Biochemist: The target is a DUF1878 domain-containing protein from Bacillales: MKNINEEIEILRFHQRLLLNLIRNPEAKLDYLFVEKNFTKQEAEELLETCDILSKRYEIEKAEGYMNFRPLFNQFERKVNPKITIKECIDACLSQGLYVSFMKEMDRV

The starting nanobody, numbered sequentially along its chain, is: EVQLLESGGGEVQPGGSLRLSCAASGFTVSSYNMSWYRQAPGKQREWVSVIDTGGTTAYAESVKGRFTISRDNAKNTLYLQMSSLRAEDTAVYYCARIDIGPDYLLYFSWGQGTLVTVKP

A model of the two together, with the target as the first chain:
Amino acid sequence: MKNINEEIEILRFHQRLLLNLIRNPEAKLDYLFVEKNFTKQEAEELLETCDILSKRYEIEKAEGYMNFRPLFNQFERKVNPKITIKECIDACLSQGLYVSFMKEMDRV
Amino acid sequence: EVQLLESGGGEVQPGGSLRLSCAASGFTVSSYNMSWYRQAPGKQREWVSVIDTGGTTAYAESVKGRFTISRDNAKNTLYLQMSSLRAEDTAVYYCARIDIGPDYLLYFSWGQGTLVTVKP
């Protein structure tokens, strides 16, 4: 349940994203956050999840792991249900975010 | 101050090749995600390719296998090697630096662009 103050904060977050999109229409994640009605906290959590899993992927790859299905399963469980995992991958790749990780996730 | 200067554009026949350059100043190219975008007449600017800080590359499906992004850290320069060019590749090509700010907004620093014309 959201009160008025929470609704105002969501609208202010979207206002900043939309202003950024005027200057940078290529910001596909910003667009998705507005389109799918993300809160600032939800956006922060998504980016944190991508960062953590991307770093773990680099460690596992460096250690010689060849099977990343467990990593994909964790990503799938943690991705916010407001977007699909494919939407997240496509947005990140098209913006150059977490590229190595997202390429591997796109193969699974 | 961040500056990006594209060069290497020109007129080419279908099937031809060009190498675009993006000279960067005010920052180190290898420390940022770097990308190429293009904008055809009457269309929105579209993503072409990216190289991340670790050197991992990705490409739009329309250019995969024909274009190669690379960088020369000693010259602080980003490149786009284009081959098997088609009329559909006619566009102004832009170099971009991509950042995520502390406000989780995406920031782009753009060059002025270099025109590539592939004759029909």

Structural biologist: The structures and outcomes we discuss are computed predictions, plausible but unconfirmed by measurement.

Biochemist: What does N33→Y in the binder's CDR1 do?

Structural biologist: It is strongly disfavored by the calculation. N33 hydrogen-bonds to the backbone of target G96, whereas with tyrosine the binder cannot be placed reliably. The ring may be too bulky here, but there are no dependable contacts to judge from. The starting design remains the incumbent.

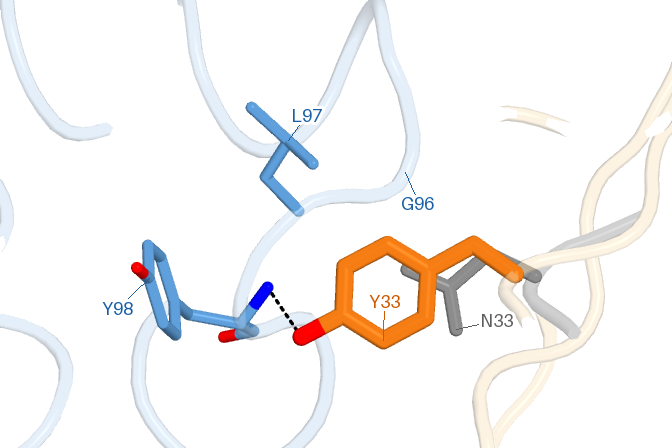
N33→Y, with the old side chain in gray, the new one in orange, and target G96, L97 and Y98 in blue. Only one of the repeated predictions is pictured each time, with dashes for its possible hydrogen bonds; the text follows the consensus of the predictions, so the two can differ.

Biochemist: How about L105→S in CDR3?

Structural biologist: Predicted binding is essentially unchanged, so leucine stays. L105 lies against target R16, L17 and N20, while serine finds no lasting partner. Those leucine contacts apparently contribute little.

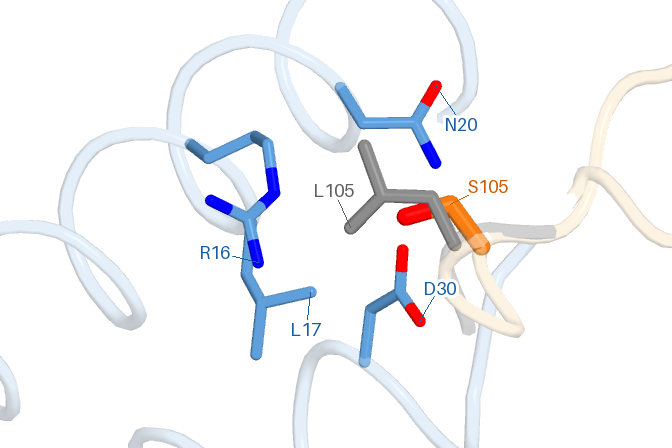
L105→S beside target R16, L17, N20 and D30.

Biochemist: And Y107→S, in the same loop?

Structural biologist: This candidate scores far above the start and becomes the incumbent. Tyrosine has no stable contact, and serine only grazes target N24. Next door, however, binder F108 gains a backbone hydrogen bond to N24, although binder R45, V50 and L106 lose packing against target E26, V99 and A27, respectively. A small residue may let the loop settle into a better position.

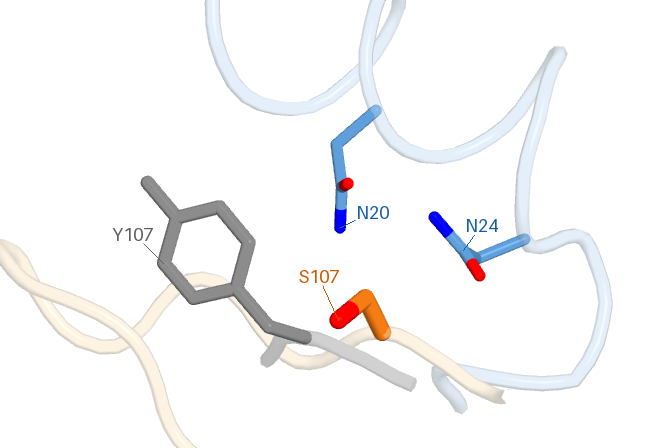
Y107→S with target N20 and N24.

Biochemist: What happens with S107→N?

Structural biologist: Predicted binding is weaker, and serine is kept. Asparagine brushes target N24 just as lightly, and binder V50 and L106 regain their packing on target V99 and A27. The contacts don't explain the loss, though a preference for small size would fit both this result and tyrosine's.

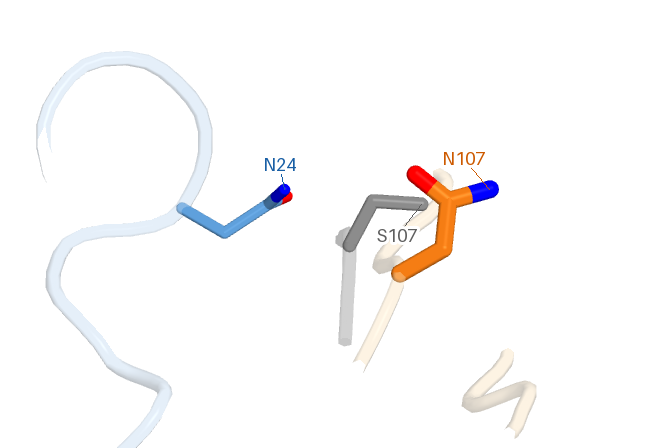
S107→N next to target N24.

Biochemist: Back in CDR1, how does N33→D fare?

Structural biologist: It scores far below the incumbent and is dropped. Both residues rest against target G96, but only asparagine hydrogen-bonds to its backbone. Aspartate is similar in size, yet its charged side chain cannot donate a hydrogen bond, so I infer that this spot needs a compact donor.

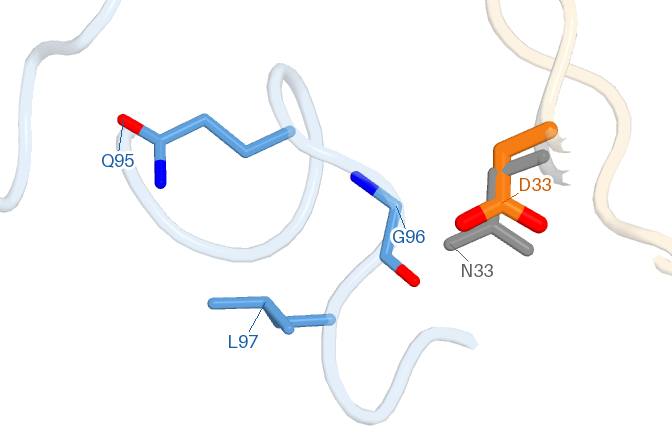
N33→D alongside target Q95, G96 and L97.

Biochemist: What about L106→V in CDR3?

Structural biologist: The calculation favors it, and valine is carried forward. The backbone hydrogen bond to target N20 and the packing on target Q95 both persist, and valine adds contact with target A27. Its shorter side chain, branched close to the backbone, probably fits this space more neatly.

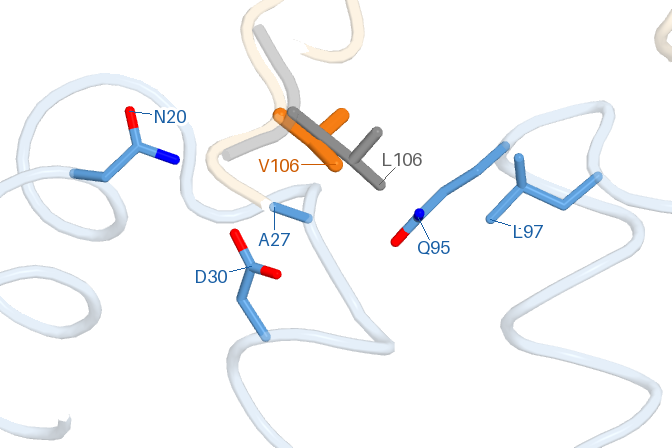
L106→V among target N20, A27, D30, Q95 and L97.

Biochemist: With valine in place, what does L105→A do?

Structural biologist: It scores about level with the incumbent, which stands. Alanine gives up leucine's contacts with target L17 and N20, and binder F108 loses its contact with target A27. As with serine, shortening this side chain seems to cost little.

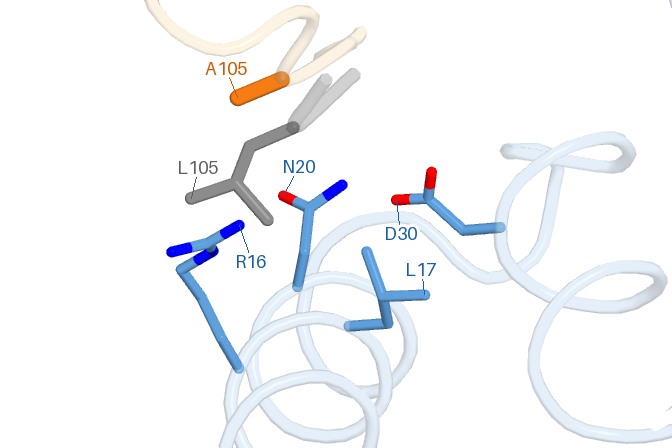
L105→A near target R16, L17, N20 and D30.

Biochemist: And I98→T, near the start of CDR3?

Structural biologist: Predicted binding is much weaker, so isoleucine stays. I98 sits against target Q95, which the smaller, more polar threonine hardly reaches. Binder V50 picks up contact with target V99, evidently without compensating. Glutamine has a nonpolar stretch below its amide, and covering that may be what matters.

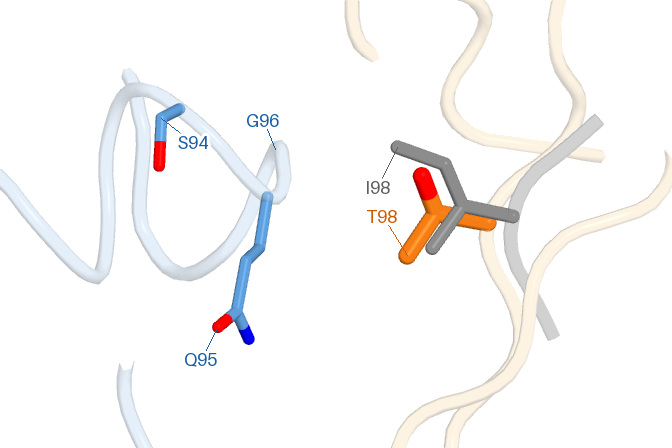
I98→T with target S94, Q95 and G96.

Biochemist: How does Y104→F in CDR3 turn out?

Structural biologist: Predicted binding is stronger, making this candidate the incumbent. Tyrosine contacts target E44 and L47. Phenylalanine keeps those and also reaches target F13, F33 and A43, all in helices. A hydroxyl is costly to bury without a partner, so removing it probably lets the ring nestle into this largely hydrophobic patch.

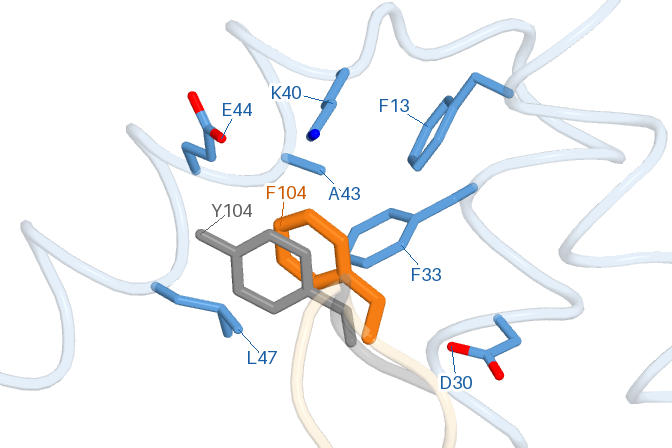
Y104→F amid target F13, F33, A43, E44 and L47.

Biochemist: What does I98→R give?

Structural biologist: A candidate that is heavily disfavored by the calculation and set aside. Arginine leans on target L97 instead of Q95. Binder I100 loses its own contact with L97, binder N33 loses a hydrogen bond to the Q95 backbone, and binder A58 parts from target K103. There are gains, including a hydrogen bond from binder Y37 to the backbone of target S94, but they appear insufficient. Threonine and arginine both give up close packing on Q95, which suggests that it matters.

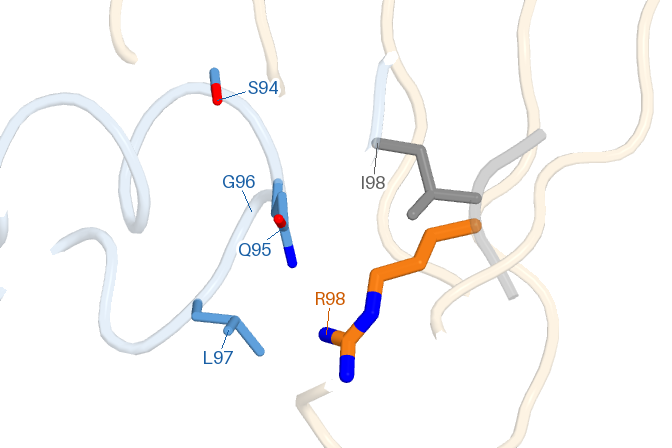
I98→R beside target S94, Q95, G96 and L97.

Biochemist: And N33→D, this time on the current incumbent?

Structural biologist: It scores below the incumbent here too, and asparagine is retained. In this background N33 hydrogen-bonds to the backbone of target Q95 and G96. Aspartate still touches G96 but loses those bonds, while binder A58 gains contact with target L93. That again points to the need for a donor.

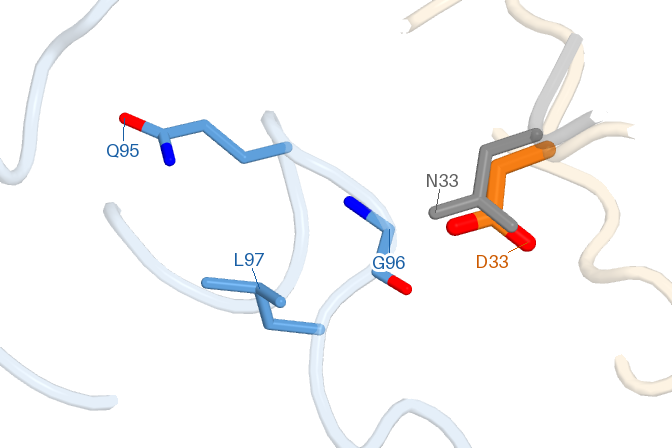
N33→D with target Q95, G96 and L97.

Biochemist: What comes of F108→N in CDR3?

Structural biologist: The calculation disfavors it, so phenylalanine stays. The backbone hydrogen bond to target N24 survives, but the ring's packing against target E26 and A27 disappears. Binder S107 makes closer contact with N24, which seems a poor trade for a broad aromatic face on this target loop.

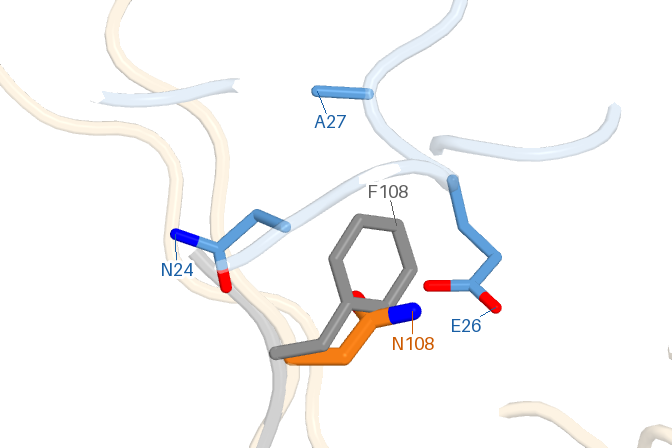
F108→N near target N24, E26 and A27.

Biochemist: What if V106→L restores the original leucine?

Structural biologist: Predicted binding weakens, and valine is kept. Leucine preserves the backbone bond to target N20 and the contact with Q95 but loses A27, although binder L105 gains contact with target L17. So valine is preferred with either tyrosine or phenylalanine at binder position 104.

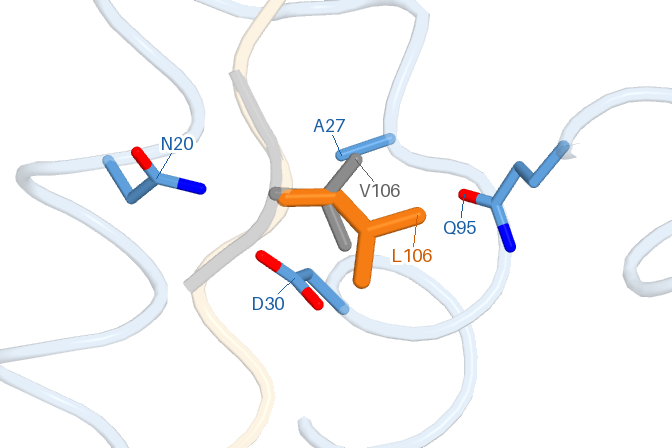
V106→L among target N20, A27, D30 and Q95.

Biochemist: How about L105→M?

Structural biologist: The calculation is indifferent, and the incumbent holds. Leucine here touches target N20, while methionine reaches R16 as well. Meanwhile, binder D103 comes close to target E44, another negative charge. These effects might offset each other, but given serine and alanine, the simpler reading is that position 105 is tolerant.

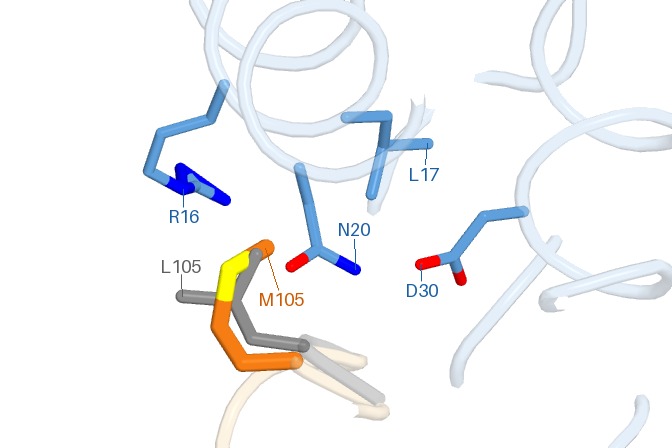
L105→M alongside target R16, L17, N20 and D30.

Biochemist: In CDR2, what does T57→A do?

Structural biologist: Predicted binding stays about the same, and the substitution is not adopted. Either residue hydrogen-bonds to target K103 through its own backbone, which is presumably why trimming the side chain makes little difference.

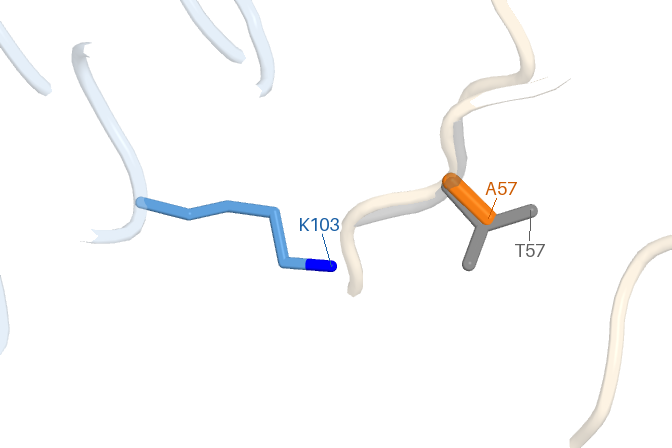
T57→A next to target K103.

Biochemist: And D52→G, also in CDR2?

Structural biologist: That candidate scores below the incumbent, so aspartate remains. D52 rests against target V99, whereas glycine has no side chain and keeps no consistent contact. Lost packing is a likely cause, and glycine may also loosen the loop.

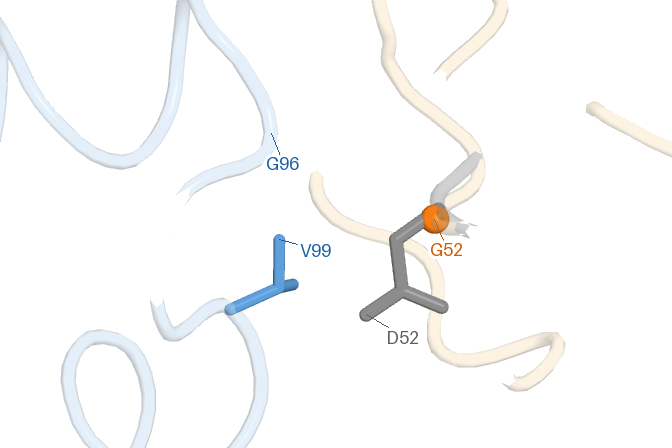
D52→G with target G96 and V99.

Biochemist: Which design comes out best overall?

Structural biologist: The one carrying Y104→F, L106→V and Y107→S. It scores far above the start, and its interface is modelled with confidence. Its sequence is: EVQLLESGGGEVQPGGSLRLSCAASGFTVSSYNMSWYRQAPGKQREWVSVIDTGGTTAYAESVKGRFTISRDNAKNTLYLQMSSLRAEDTAVYYCARIDIGPDFLVSFSWGQGTLVTVKP

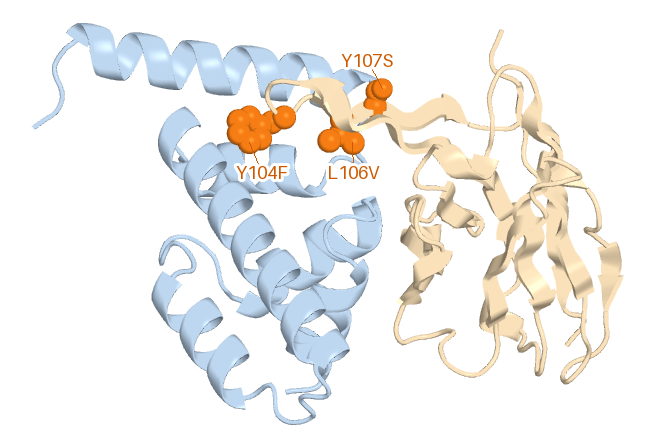
The whole final complex, with the target in pale blue, the binder in pale orange, and side chains that differ from the start as orange spheres.

Biochemist: So what does this target want from a binder?

Structural biologist: The predictions favor a CDR3 with closely fitting nonpolar side chains: F104 in the helical patch around target F13, F33 and L47, V106 against target A27 and Q95, I98 on target Q95, and F108 over target E26 and A27. They also favor a small residue, serine, at binder position 107, apparently for the loop's shape. Outside CDR3, they prefer N33 as a compact hydrogen-bond donor to the backbone of target Q95 and G96, and D52 over glycine against target V99.

Binder position 105 accepts serine, alanine or methionine, and position 57 accepts alanine. The modelled interface also includes a salt bridge from binder D103 to target K40 and packing by framework Y37, W47 and W110, though no substitution tests their importance.

The calculation argues against aspartate or tyrosine at binder position 33, threonine or arginine at 98, and asparagine in place of the ring at 108. It also disfavors the extra hydroxyl at 104, the longer leucine at 106, and the larger side chains tried at 107.